How does a protein take hold of a surface where a positive charge sits beside an aromatic ring, with hydrophobic side chains and polar backbone close by? Charges and backbone groups need new partners when they lose their water, while nonpolar groups need a close fit. This is the problem posed by our target, a PRC-barrel domain-containing protein, and the binder facing it is a nanobody of 124 residues.

The target sequence, possibly one domain of the full protein: MVSMLAEITELYDTKVYSDKGILIGAVKDIILDTDEQSIYGLYIENTNQDLVEGGSAISIPFRWIKAVGEIILLKKFPQKVKVPQTKDEI

The starting nanobody: EVQLVESGGGLVQPGGSLRLSCAASGFDSSIPSDIGWVRRAPGKGEELVARLDPLIGDTSYADSVKGRFTISADISKNTAYLQMNSLRVEDTAVYYCARSPVVRLGPGPQWQYWGQGTLVTVSS

Structure prediction before any mutation:
């Protein structure tokens, strides 16, 4: 049961904040789960290096979202996130 | 090296119980990860049975197992569990433990790490 609707285009460039009110970055894209025909989560580029190692682009699941308005507030975000290395590292 | 090892499978009668375990090694504890149990039954595809996000405490279950199965984890032992109660013949399957970082570099596959599976047979 959906109690609130939002337009996807209004989410682009929306600033995303951790549960402690620290800016993580802005929404670059929305990730879909085509098998479930649902929204998986947010894709964020140029992340805050204080929260995300290397300022790497990240995907976060929609279930972490606490509130959506002029900004997006998360329920929780780790104090510092390491993202696993990919196989394309030299 | 990341490894997941399932255990606890076996033969059980309908109405019985089993607890599956998934011991994990090689994971960086500073990388938040979803934990899942996926089963594959004869004549059916893969079914996500249970999922746990230990960071926020969120769980979900397939409708077919709600009220009967419980996913949990002991973070200090890096081990996840699936308690299966009131087992039915249709629960017969190979059960796989799966994990994936919740926060990832870009978009990627949902489940990145898989165990080898443990067989559960529910039969009289």
């Amino acid at each position: 049961m959906v109690s609130m609707l939002a337009e996807i285009t209004e989410l682009y460039d929306t600033k995303v904040y951790s549960d402690k009110g620290i800016l993580i970055g802005a929404v670059k894209d929305i990730i879909l789960d085509t098998d479930e025909q649902s929204i998986y989560g947010l894709y964020i580029e140029n992340t805050n290096q204080d929260l995300v190692e290397g300022g790497s682009a990240i995907s976060i699941p929609f279930r972490w979202i606490k509130a959506v308005g002029e900004i997006i507030l998360l329920k929780k975000f780790p104090q510092k996130v390491k993202v696993p290395q990919t196989k394309d590292e030299i | 090296e990341v490894q997941l090892v399932e255990s606890g499978g076996g033969l059980v009668q309908p109405g019985g119980s089993l607890r599956l375990s998934c011991a994990a090694s090689g994971f960086d504890s500073s990388i938040p990860s979803d934990i899942g149990w996926v089963r594959r039954a004869p004549g059916k595809g893969e079914e996500l049975v249970a999922r746990l996000d230990p960071l926020i405490g969120d769980t979900s279950y397939a409708d077919s197992v709600k009220g009967r199965f419980t996913i949990s984890a002991d973070i200090s032992k890096n081990t996840a569990y699936l308690q299966m109660n009131s087992l039915r013949v249709e629960d017969t399957a190979v059960y796989y433990c799966a994990r994936s970082p919740v926060v990832r570099l870009g978009p990627g596959p949902q489940w990145q790490y898989w165990g080898q599976g443990t067989l559960v047979t529910v039969s009289s």

Residues are numbered sequentially along each chain, with no antibody scheme. Every structure here is computed, and every outcome comes from comparing predicted interfaces, with nothing measured. Each trial alters the best design so far, which we call the template.

Is the variant with I31E, V103A and R104V predicted to strengthen or weaken binding? It is predicted to weaken it. In the template, the binder's Ile31 in CDR1 rests against the target's Lys82 and Pro84. In CDR3, Val103 meets the target's Ile58, Trp64 and Val81, and Arg104 pairs its backbone with that of the target's Ser59. The variant cannot be placed reliably, so lost hydrophobic contact is only a plausible cause. We keep the starting design.

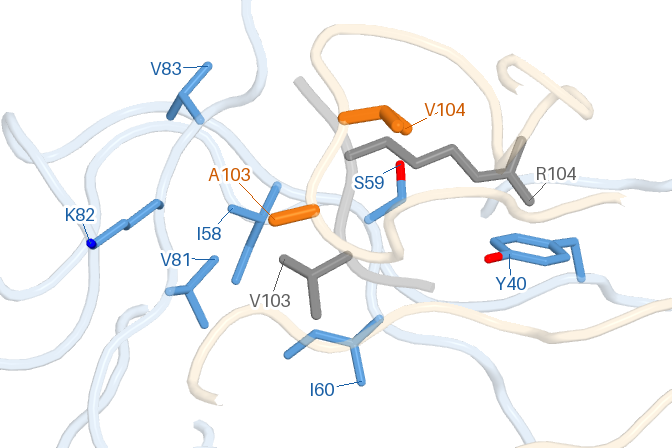
V103A and R104V near the target's Ile58, Ser59 and Val81, with old side chains in gray, new ones in orange and target residues in blue. Each close-up shows one of several predicted models, with close polar atoms joined by dashes; a bond that most other predictions lack is treated as absent in the text.

What does S30N do to binding? It leaves predicted binding about the same. Ser30 in CDR1 only grazes the target's Lys80 and Lys82, and asparagine grazes Lys80 alone. A polar exchange at the rim seems to have little at stake, and we leave it behind.

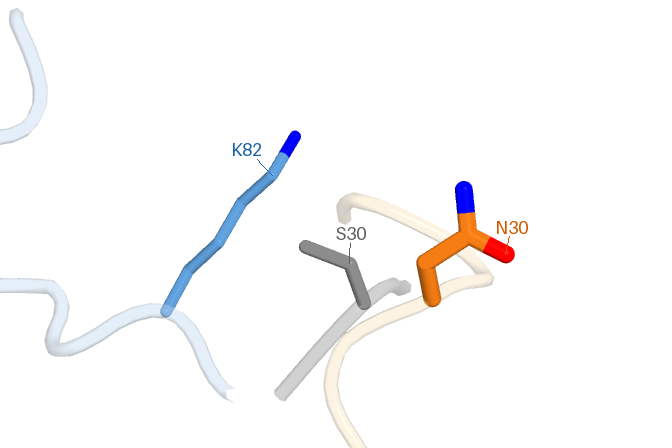
S30N beside the target's Lys82.

Does D58Q strengthen or weaken the modelled complex? Neither, so the template stands. Asp58 in CDR2 lies against the target's Arg63, and glutamine does likewise. Although its neighbour is positive, this position apparently has no need of a negative charge.

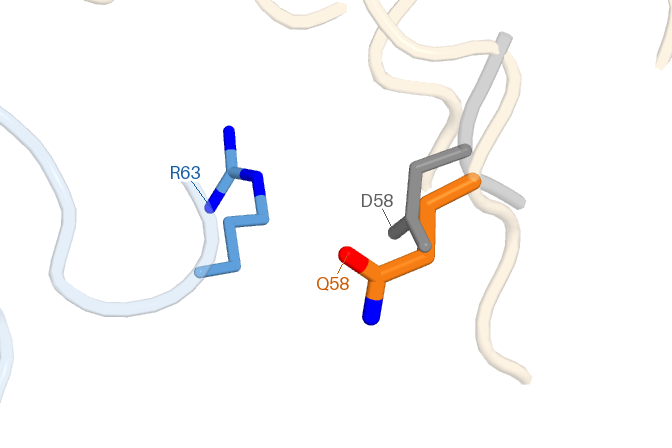
D58Q beside the target's Arg63.

Would a colleague be right to expect poorer binding from I31Y, I56W and R104W together? Yes, predicted binding falls, and we keep none of them. Besides altering binder positions 31 and 104, this trial replaces Ile56 in CDR2, which touches the target's Arg63 and Trp64. Three large rings may be hard to accommodate, but with no dependable structure for the variant we cannot locate the trouble.

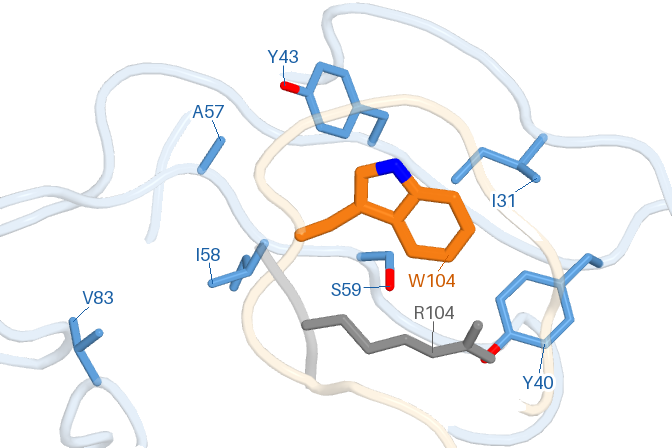
R104W with the target's Tyr40, Tyr43, Ser59 and Val83.

Is D58Y predicted to tighten or loosen binding? Neither, and again the template stays. Tyrosine leans on the target's Arg63 as aspartate and glutamine do. With an acid, an amide and a ring faring alike, binder position 58 looks tolerant.

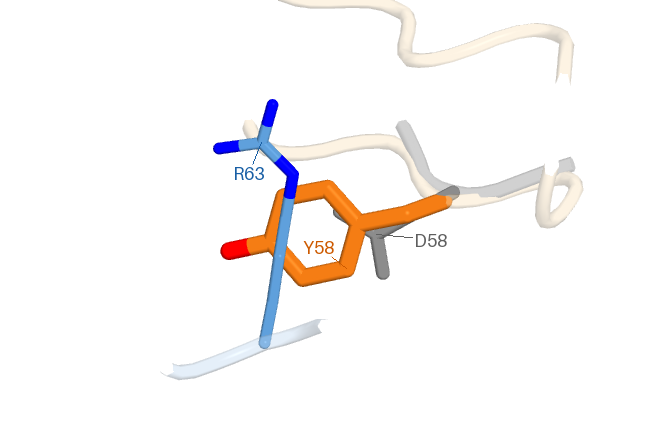
D58Y beside the target's Arg63.

How does R51Y affect binding? It impairs predicted binding. Arg51 in CDR2 touches the target's Arg63, putting two positive charges close together, so removing one might sound helpful. Yet the tyrosine variant finds no convincing position on the target. The contacts do not explain this, though Arg51 may help organize the binder's nearby acidic side chains. We retain it.

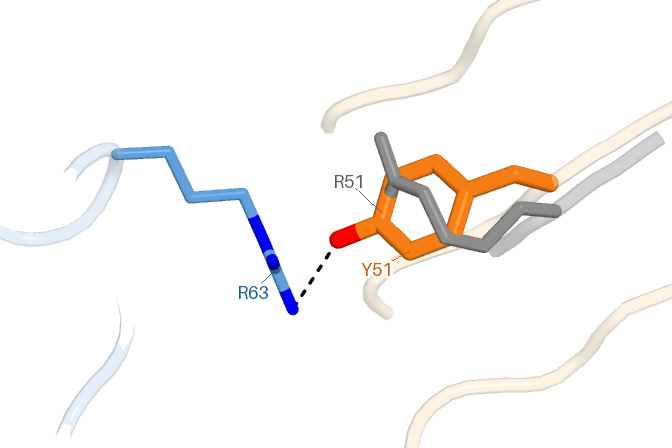
R51Y beside the target's Arg63.

Does R104M make the predicted complex stronger or weaker? It does neither. The binder's Arg104 forms a hydrogen bond to the target's Ser59, backbone to backbone, and methionine preserves it. Such a bond needs no side-chain charge, which may be why another long, flexible residue serves equally well. The template is unchanged.

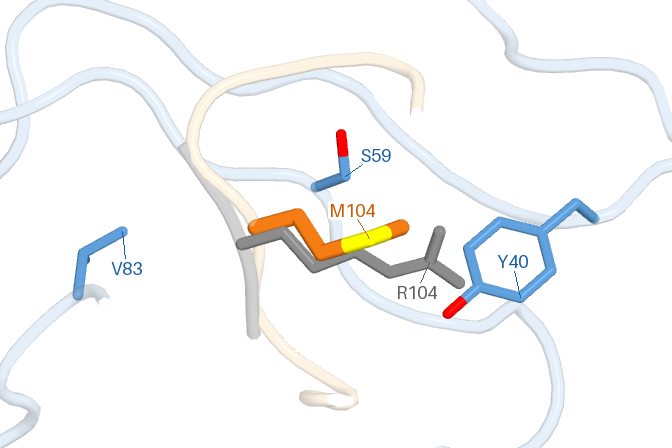
R104M with the target's Tyr40, Ser59 and Val83.

Suppose a colleague expects L55D, V102W and R104L to bind more poorly than the template: do you agree? The prediction does, and the variant is set aside. Leu55 in CDR2 normally contacts the target's Trp64, Lys76 and Pro78, while Val102 in CDR3 fits against the target's Pro61 and Trp64. A charge or a bulky ring could disturb this largely nonpolar patch, but the variant's placement is uncertain and the changes cannot be separated.

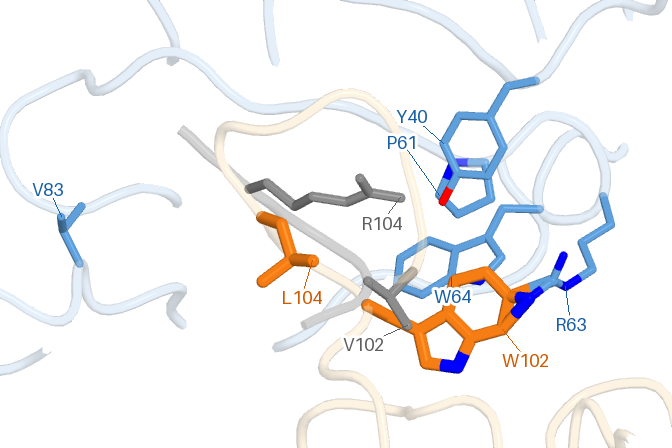
V102W and R104L with the target's Tyr40, Pro61, Arg63 and Trp64.

Are S30W, L55K and D58S together predicted to strengthen or weaken binding? To weaken it, so we drop them. No trustworthy arrangement emerges. Lysine at binder position 55 would bring a positive charge toward the target's Lys76, where leucine offers a nonpolar surface. That makes it a suspect, although tryptophan at 30 and serine at 58 are untested alone.

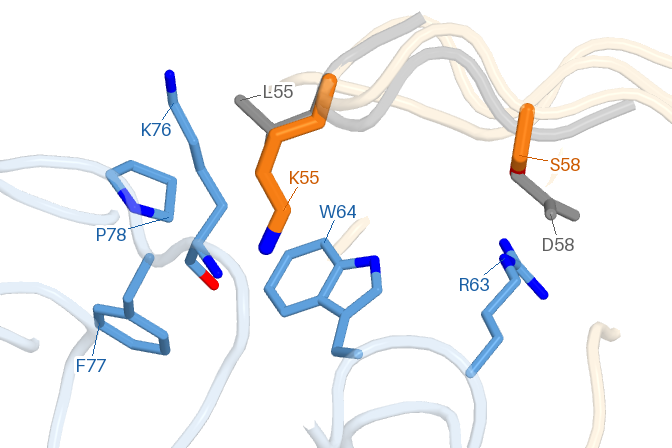
L55K and D58S, laid onto the template's pose, with the target's Arg63, Trp64 and Lys76.

What does P107R do to binding? It enhances predicted binding, and the variant becomes the template. Pro107 in CDR3 touches the target's Ile31, whereas arginine reaches the target's Tyr43 and forms a salt bridge with its Asp29. Other contacts shift: the binder's Val103 gains the target's Phe77 and Pro78, the binder's Leu55 leaves Pro78, and the target's Pro84 trades the binder's Ile31 and Pro101 for Leu105. The benefit could come from arginine's contacts or from freeing the loop of proline's constraint.

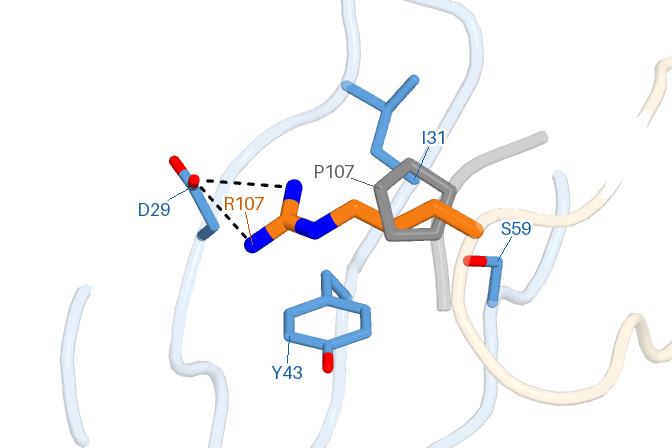
P107R with the target's Asp29, Ile31 and Tyr43.

Does L105I strengthen or weaken the modelled complex? It strengthens it, and we carry Ile105 forward. Leucine at this CDR3 position contacts the target's Val83 and Pro84, while isoleucine keeps Val83 and exchanges Pro84 for Ser56. The two are isomers, so the gain probably reflects shape, with branching nearer the backbone suiting the space between these target loops.

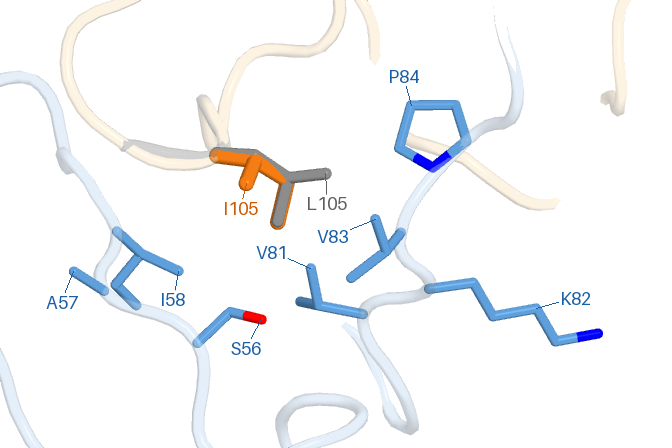
L105I with the target's Ser56, Val83 and Pro84.

Is it true, as a colleague might think, that R107L binds more poorly than the template? No, predicted binding is comparable. Leucine gives up the salt bridge to the target's Asp29, keeps contact with its Tyr43 and adds its Ile31. Nonpolar contact can apparently stand in for the charge pair. With nothing gained, Arg107 stays in the template.

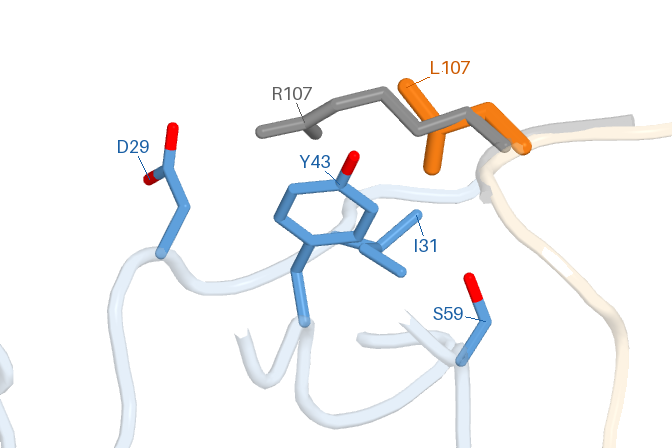
R107L with the target's Asp29, Ile31 and Tyr43.

Is G106E predicted to strengthen or weaken binding? To weaken it greatly. Gly106 in CDR3 uses its backbone to form hydrogen bonds with the target's Ala57 and Ser59. Glutamate loses both and merely brushes the target's Thr86. The binder's Arg107 also lets go of the target's Asp29 and Tyr43, and a new backbone bond from the binder's Val102 to the target's Tyr40 does not compensate. Having no side chain probably lets glycine lie close to the target, and we keep it.

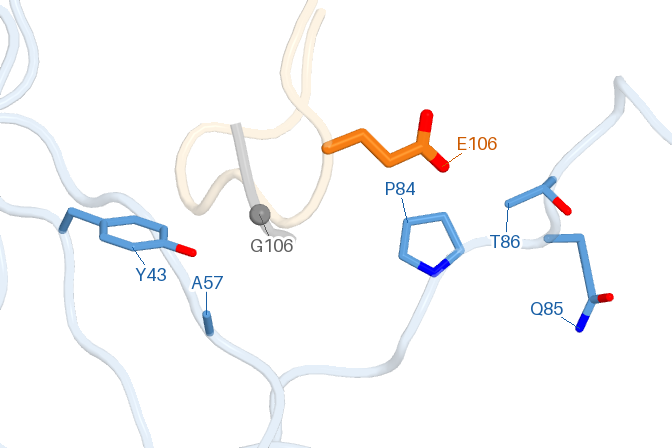
G106E with the target's Tyr43, Ala57 and Thr86.

What happens to binding with V102Y? It is predicted to suffer badly, so valine remains. The binder's Val102 nestles against the target's Pro61 and Trp64, and with tyrosine there is no reliable model of the complex. The space likely suits a small hydrophobic group, which also fits the poorer result of the variant containing V102W.

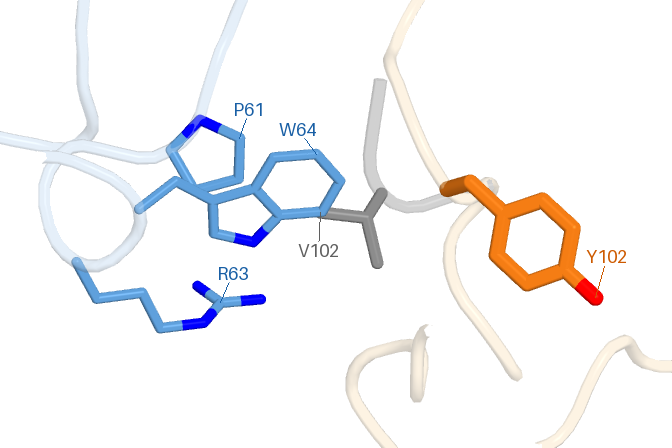
V102Y with the target's Pro61, Arg63 and Trp64.

Do L55Y, R104Q and R107F together strengthen or weaken the predicted complex? They strengthen it, and all three enter the template. The binder's Tyr55 keeps leucine's contacts with the target's Trp64 and Lys76, adds Phe77, and makes hydrogen bonds involving backbone with both Lys76 and Phe77. In CDR3, Gln104 preserves the backbone bond to the target's Ser59, Gly108 gains a bond to that same serine, and Phe107 trades the target's Asp29 and Tyr43 for its Ile31. Tyrosine's ring and hydroxyl seem suited to a mixed surface, but no single change can claim the gain.

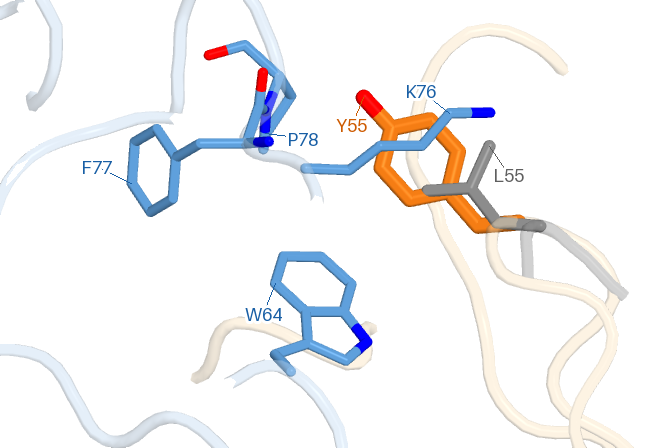
L55Y with the target's Trp64, Lys76, Phe77 and Pro78.

Would you side with a colleague who expects F107P to bind more poorly? The prediction supports your colleague, so Phe107 stays. Proline leaves the target's Ile31 for Tyr43 and makes a backbone hydrogen bond to its Ser59, while the binder's Ile105 loses the target's Val83. Proline has now fared worse than both arginine and phenylalanine, suggesting that its rigid ring hampers the fit of the surrounding loop.

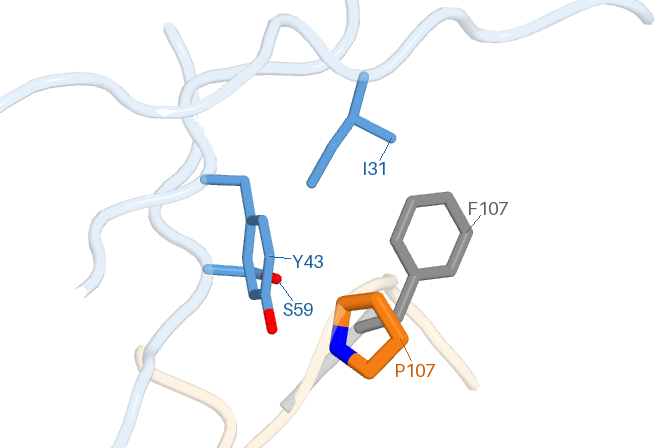
F107P with the target's Ile31, Tyr43 and Ser59.

Is Q104N predicted to tighten or loosen binding? To loosen it by a wide margin, and we retain glutamine. Both residues make the same backbone bond to the target's Ser59, so the contacts offer no explanation. Arginine, methionine and glutamine, all accommodated here, are longer than asparagine, whose amide lies near the backbone and may favor a different loop shape. Valine, tryptophan and leucine appear here only alongside other changes, so they cannot settle the matter.

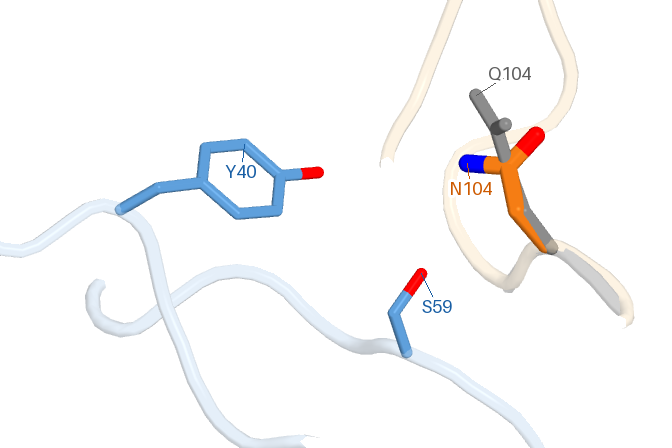
Q104N with the target's Tyr40 and Ser59.

What does D34S do to binding? It sharply impairs predicted binding, so aspartate stays. Asp34 in CDR1 forms a salt bridge with the target's Arg63, which serine reduces to a hydrogen bond. The binder's Asp58 also loses Arg63, its Val103 loses the target's Trp64, and its Tyr55 loses the bond to the target's Lys76, although its Ile56 picks up the target's Lys75. This charge pair appears to hold the neighbouring contacts in register.

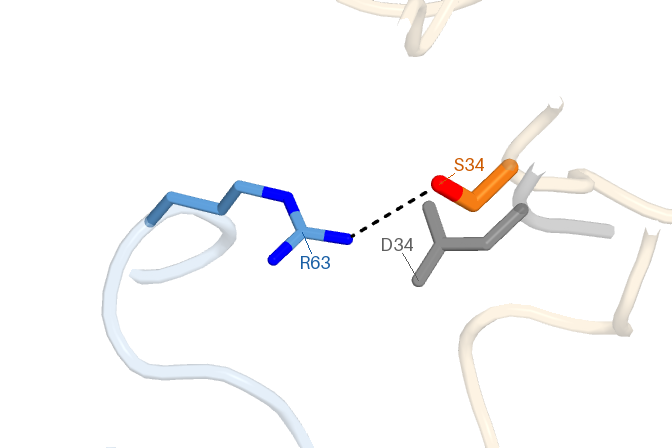
D34S beside the target's Arg63.

The best design overall therefore carries L55Y, R104Q, L105I and P107F, and it is predicted to bind far better than the start, with a confidently modelled interface.

Its sequence: EVQLVESGGGLVQPGGSLRLSCAASGFDSSIPSDIGWVRRAPGKGEELVARLDPYIGDTSYADSVKGRFTISADISKNTAYLQMNSLRVEDTAVYYCARSPVVQIGFGPQWQYWGQGTLVTVSS

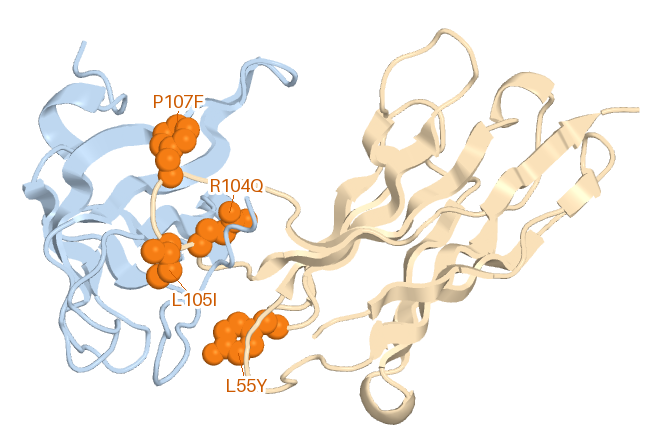
The whole final complex, with the target in pale blue, the binder in pale orange and the side chains that differ from the start as orange spheres.

So what does this target want from a binder? Around its Arg63, the predictions favor an acid at binder position 34, accompanied by Asp53, which also forms a salt bridge but is never varied. They prefer arginine to tyrosine at binder position 51 despite the like charge, while 58 and the peripheral 30 tolerate the single changes tried. Around the target's Trp64, they favor compact hydrophobic residues such as the binder's Val102 and Val103, together with Tyr55, though the evidence for 103 and 55 comes only from combined changes.

Along the target strand bearing Ser59, the predictions favor a CDR3 that offers backbone hydrogen bonds, with a long, flexible side chain at 104, isoleucine at 105, glycine at 106, and phenylalanine, leucine or arginine at 107. They advise against serine at 34, a large ring at 102, asparagine at 104, glutamate at 106, proline at 107 and, less certainly, a charge of either sign at 55.